# Shaping a minibinder against Bdellovibrio spb1

The binder covers a patch of strands and loops on the serine protease spb1 from Bdellovibrio, where methionines and other nonpolar side chains lie among histidine, glycine and serine. It is a 64-residue minibinder that meets this surface with two helices.

Target sequence: MKVLLLLISIGAFLGCARPDYISAQEWQRLNGNPLPANTCTGEFKALGICARLQWTKTPNSTEAQEFLLELQGDTSLFDDISIILWMPSMGHGSAPVKIEKLSATQYRITNVYFIMPGDWDVRMSLKKSGQTLDQLFIPLMVP

Starting binder: QQQFENEDEAREYMKKMMKLNKKHFEEWLKEEVKDPKKRKRLRKKFDKKMAEYYEKKFEQFLAQ

All structures and changes in binding come from computational prediction, with nothing measured in the lab. Each variant is compared with the parent sequence, the best design up to that point. Residues belong to the binder unless marked as the target's.

## 1. F46M and M50F

On helix 2, F46 rests against target H92, I115 and M116, and M50 also meets target M116. The predicted effect of substituting both is negative. M46 reaches target M90 but leaves I115, while F50 keeps the same partner. A flexible chain may fill the space at 46 less well than a ring.

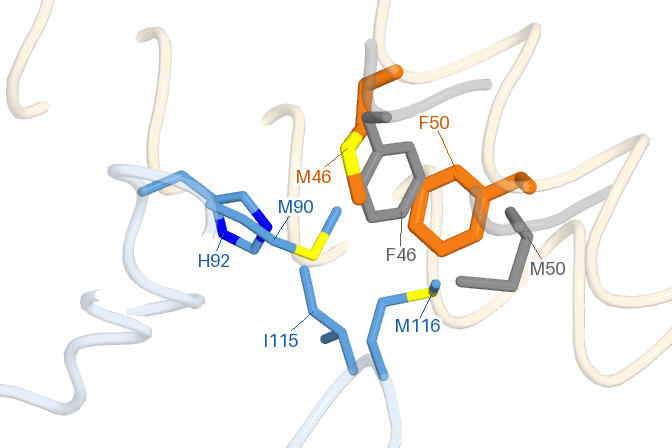
F46M and M50F near target M90, H92, I115 and M116, with old side chains gray, new ones orange and target residues blue. Dashes in these pictures mark polar contacts in a single prediction; the text goes by what most predictions agree on, which may be fewer bonds.

## 2. W28F and M50K

W28, on helix 1, lies across target W86, H92, G93 and S94, while M50 touches target M116. This variant underperforms badly in silico. F28 keeps the same neighbors with a smaller ring, and K50 hardly reaches the target methionine. Reduced nonpolar burial at either site could be responsible.

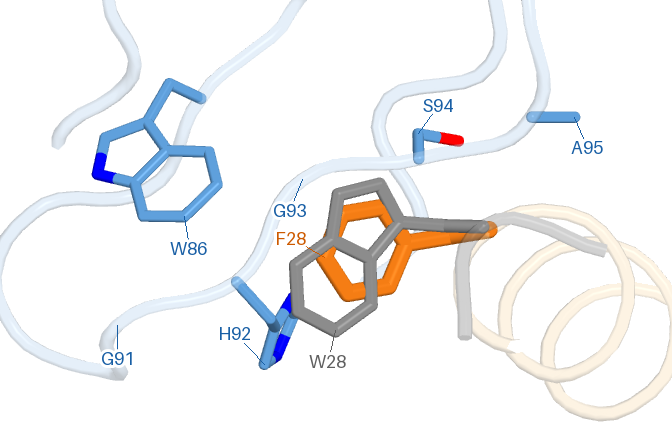
W28F beside target W86, H92, G93 and S94.

## 3. Y13W and H24Y

Both sit on helix 1. Y13 only grazes target T62, whereas H24 contacts target A95, Y113 and I115 and makes a backbone-to-backbone hydrogen bond with A95. The pair is predicted to improve binding and becomes the parent sequence.

Y24 keeps those interactions and adds a hydrogen bond to target N111, while L20 and N21 now engage target Y113. Since W13 remains peripheral, tyrosine's longer reach at 24 is the likelier explanation, though neither substitution is tested alone.

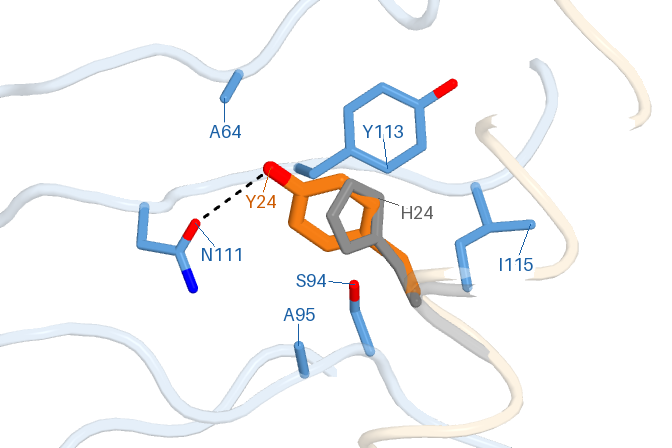
H24Y among target A95, N111, Y113 and I115.

## 4. Y24H and Y53H

Y24 bonds to target N111, and Y53, on helix 2, lies against target M116 and P117. Histidine at both positions is expected to hurt. The binder shifts, the bond to target N111 disappears, and L20 and N21 release target Y113. H53 retains only target P117. This fits a role for tyrosine at 24, although the change at 53 may contribute.

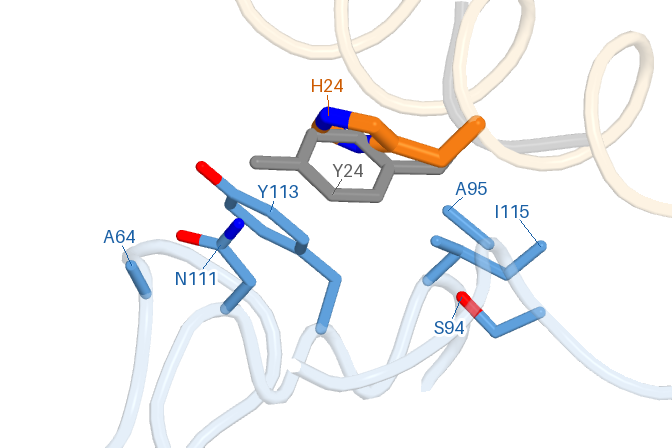
Y24H near target A95, N111, Y113 and I115.

## 5. F25A and K49N

F25 on helix 1 touches target H92, and K49 on helix 2 leans against target M90. The predicted effect is strongly negative. No reliable binding arrangement emerges, so new contacts cannot be read. Shortening both side chains plausibly removes support from both helices.

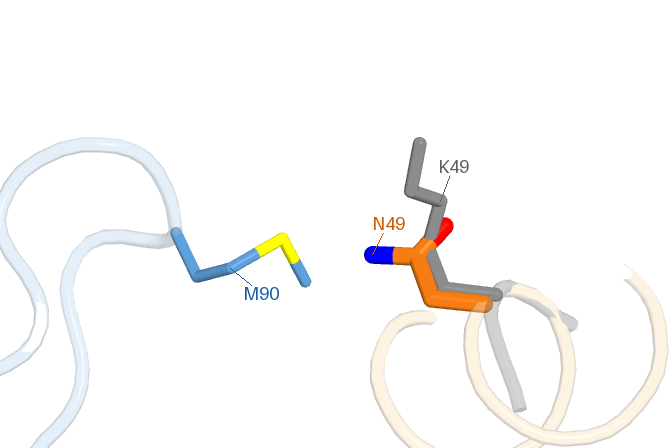
K49N near target M90, with the variant overlaid on the parent's pose.

## 6. F46Y and Y53L

In the parent sequence, F46 contacts target H92 and I115, and Y53 covers target M116 and P117. The substitutions are predicted to impair binding severely. Both new residues keep their partners, and Y46 adds target M116, so the contacts do not explain the result. Burying a hydroxyl at 46 or losing the ring at 53 might be costly.

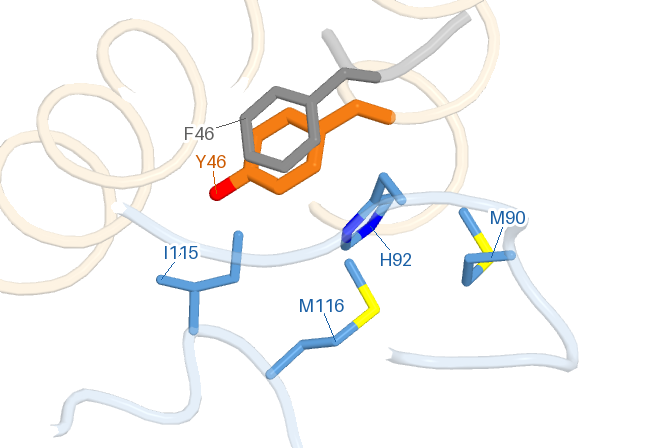
F46Y beside target M90, H92, I115 and M116.

## 7. L20D and F25L

L20, on helix 1, sits against target Y113, and F25 against target H92. The variant falls far short of its parent in silico. D20 largely loses touch with the target tyrosine, while L25 contacts target H92 and I115. A short, charged side chain probably suits that aromatic face poorly, and leucine may be an imperfect substitute for the ring at 25.

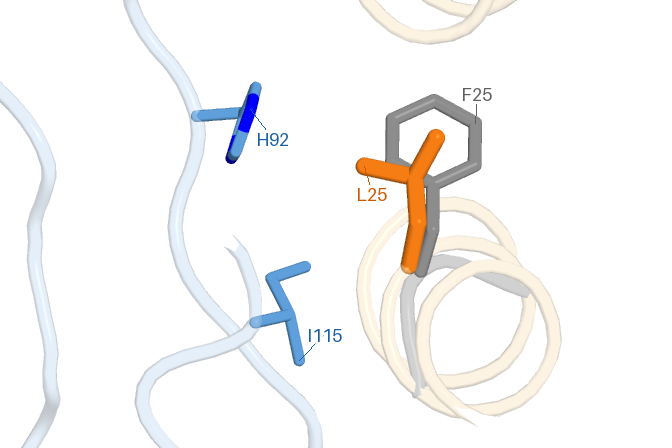
F25L next to target H92 and I115.

## 8. F25L and W28L

F25 and W28 share target H92, with W28 extending over target W86, G93 and S94. Replacing both with leucine is expected to hurt greatly. The prediction yields no trustworthy placement of the binder, suggesting that it depends on one or both of these rings.

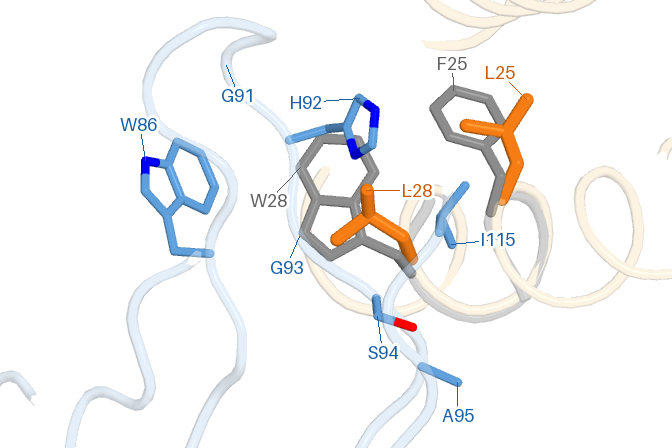
W28L and F25L near target W86, H92, G93 and I115, with the variant overlaid on the parent's pose.

## 9. D47N and K49R

On helix 2, D47 has no persistent partner on the target, while K49 touches target M90. This variant outperforms in silico and is carried forward as the parent sequence.

R49 keeps the methionine contact and adds a hydrogen bond to target H92. Arginine seems suited to both jobs, with a nonpolar stem and a tip rich in hydrogen bond donors. N47 still makes no lasting contact, although an indirect benefit from removing the charge remains possible.

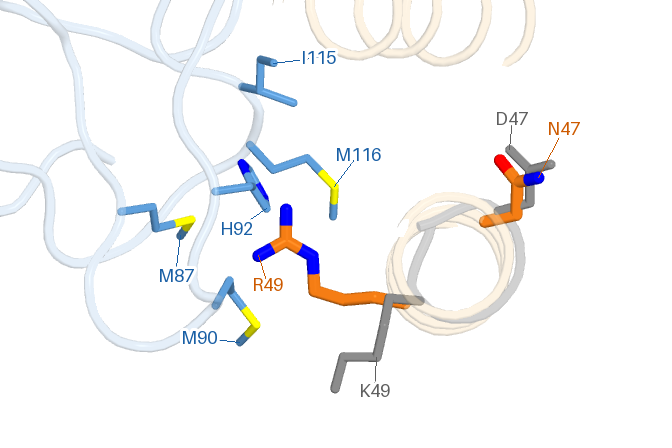
K49R and D47N near target M87, M90 and H92.

## 10. N21Q and W28F

N21, on helix 1, hydrogen-bonds to target Y113 and touches I115, while W28 spans target W86, H92, G93 and S94. The predicted effect is sharply negative. Q21 bonds to the backbone of target I115 instead, and F28 keeps its neighbors, but R49 loses its bond to target H92. The longer amide or the smaller ring may disturb the fit.

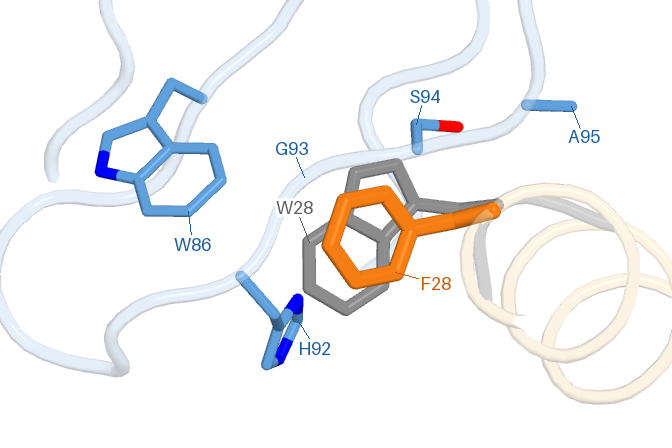
W28F by target W86, H92, G93 and S94, with the parent overlaid on the new pose.

## 11. N21Q and Y24H

N21 and Y24 hydrogen-bond to target Y113 and N111, respectively. Changing them together is predicted to impair binding greatly. The binder moves, with Q21 bonding to target S61 and H24 to target Y113. Position 24 loses target A95 and N111, and W28 leaves target W86. The new bonds apparently cannot make up for displacing helix 1.

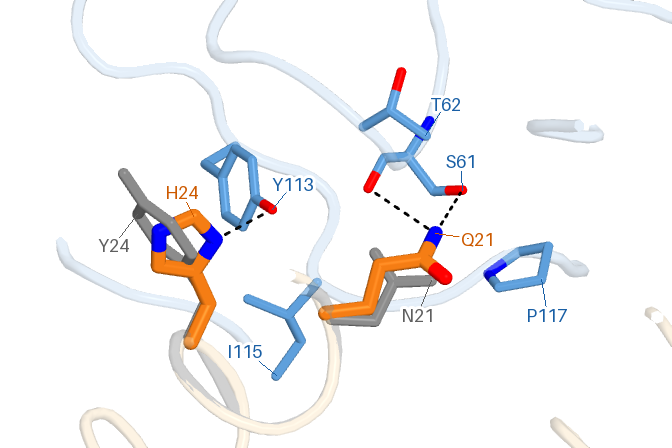
Y24H and N21Q near target S61, Y113 and I115, with the parent overlaid on the new pose.

## 12. L20A and W28F

L20 meets target Y113, and W28 covers the target stretch from H92 to S94 along with W86. The variant underperforms by a wide margin in silico. A20 scarcely reaches its partner, F28 retains its contacts, and the bond from R49 to target H92 is lost. Both substitutions shrink nonpolar side chains, which probably loosens the packing.

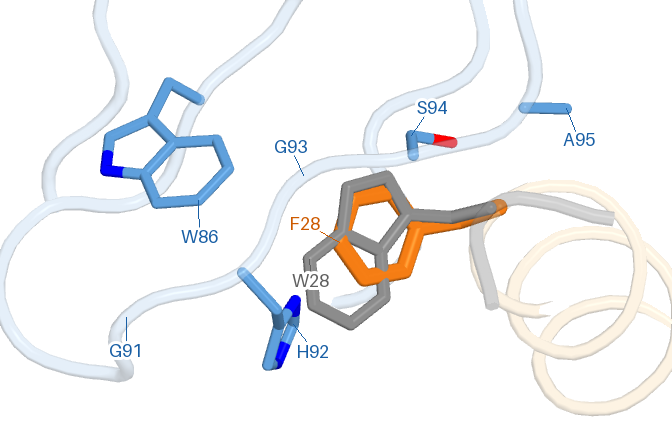
W28F alongside target W86, H92, G93 and S94.

## 13. W28F and E31A

One turn along helix 1 from W28 and its patch around target H92, E31 touches target P96. These substitutions are expected to hurt. Both positions keep their partners, but R49 again loses its bond to target H92. Phenylalanine at 28 has now accompanied a decline with several different companions, which suggests that tryptophan's broader ring matters.

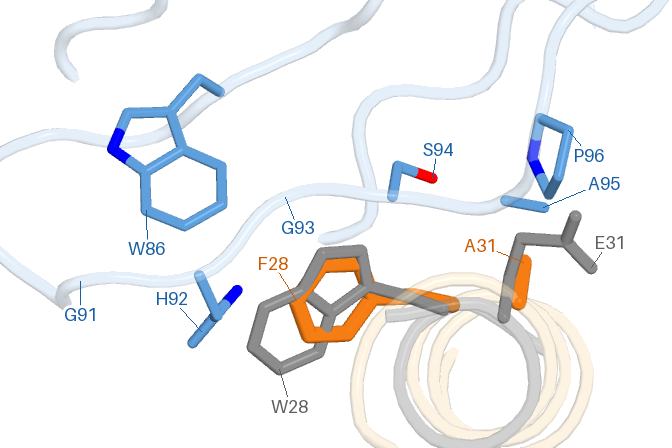
W28F and E31A by target W86, H92, S94 and P96.

## 14. M17I and N21Q

M17, on helix 1, contacts target T62, and N21 bonds to target Y113. The predicted effect is negative. I17 preserves its contact, whereas Q21 still touches target Y113 and I115 but bonds to the backbone of target S61. Glutamine has bonded somewhere other than target Y113 each time, so asparagine's length may suit that partner better.

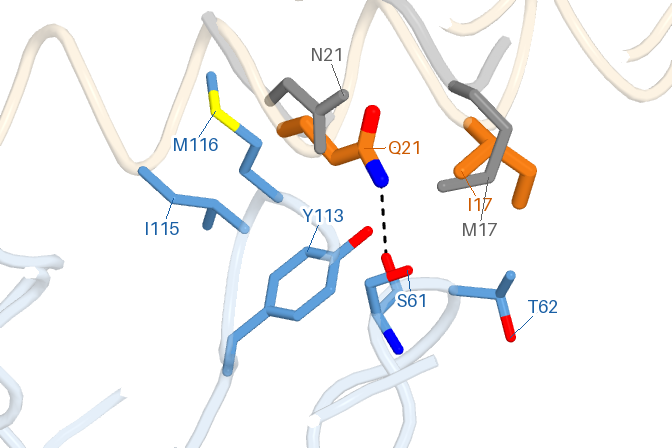
N21Q and M17I near target S61, T62, Y113 and I115.

## 15. K45R and M50Y

On helix 2, K45 only brushes target M90, and M50 rests on target M116. The pair is predicted to impair binding substantially. R45 and Y50 gain hydrogen bonds to the backbones of target M90 and I115, respectively, but the binder shifts and R49 loses its bond to target H92. The added bulk may unseat the helix.

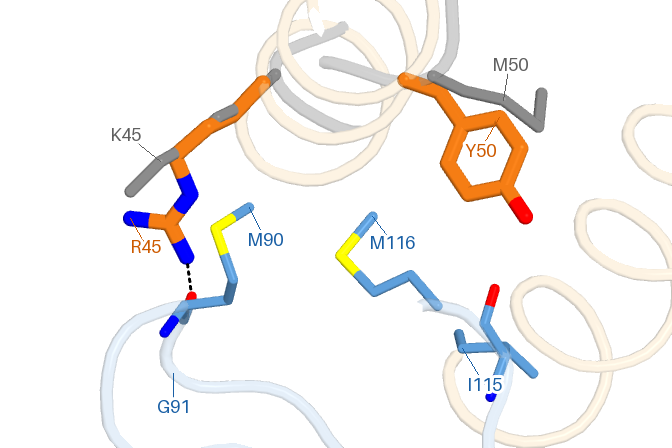
M50Y and K45R near target M90, I115 and M116.

## 16. E31D and F46I

E31 touches target P96, and F46 now lies against target I115. This variant does far worse than its parent in silico. D31 keeps its contact, but I46 trades target I115 for H92, and Y24 also leaves target I115. Branched isoleucine may fail to reproduce the packing of a flat ring.

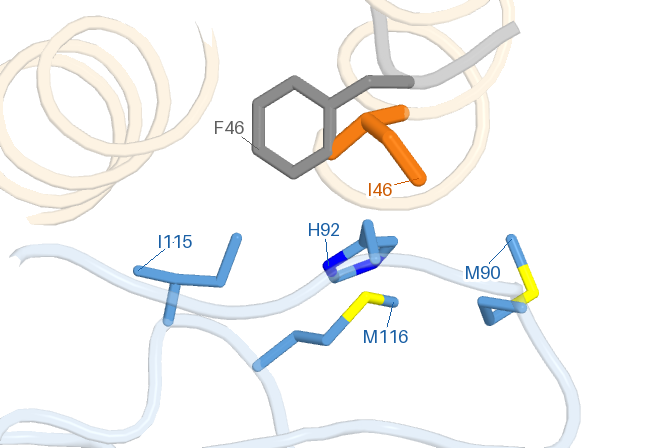
F46I among target M90, H92, I115 and M116.

## What the predictions favor

The best design overall is variant 9, which carries Y13W, H24Y, D47N and K49R. It far outperforms the starting binder in silico, and its interface is predicted with confidence.

Final binder: QQQFENEDEAREWMKKMMKLNKKYFEEWLKEEVKDPKKRKRLRKKFNKRMAEYYEKKFEQFLAQ

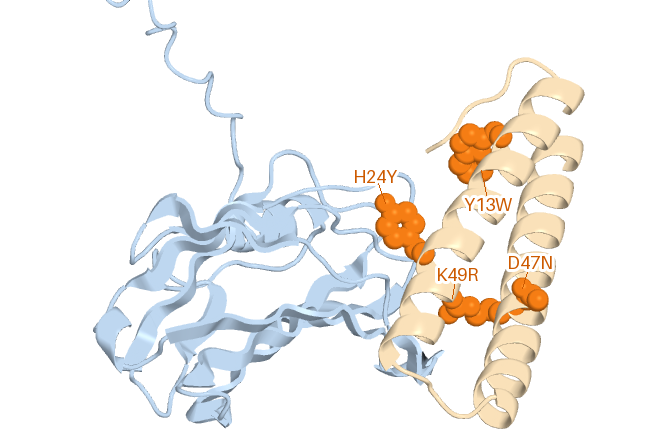
The final complex, with the target pale blue, the binder pale orange and side chains that differ from the start shown as orange spheres.

Because substitutions come in pairs, preferences at single positions remain inferences. On helix 1, the predictions favor tryptophan at 28 over target W86 and H92 through S94, with phenylalanine at 25 beside target H92. Tyrosine at 24 combines packing against target A95, Y113 and I115 with a hydrogen bond to target N111. Target Y113 is best served by nonpolar leucine at 20 and the short amide of asparagine at 21.

On helix 2, they favor phenylalanine at 46 against target I115, arginine at 49 linking target M90 and H92, and methionine at 50 with tyrosine at 53 around target M116 and P117.

The changes to avoid are smaller side chains at the aromatic positions, a short or charged residue at 20, glutamine at 21, and lysine or an aromatic ring at 50. New hydrogen bonds look most useful when they leave the binder's position and its existing packing largely intact.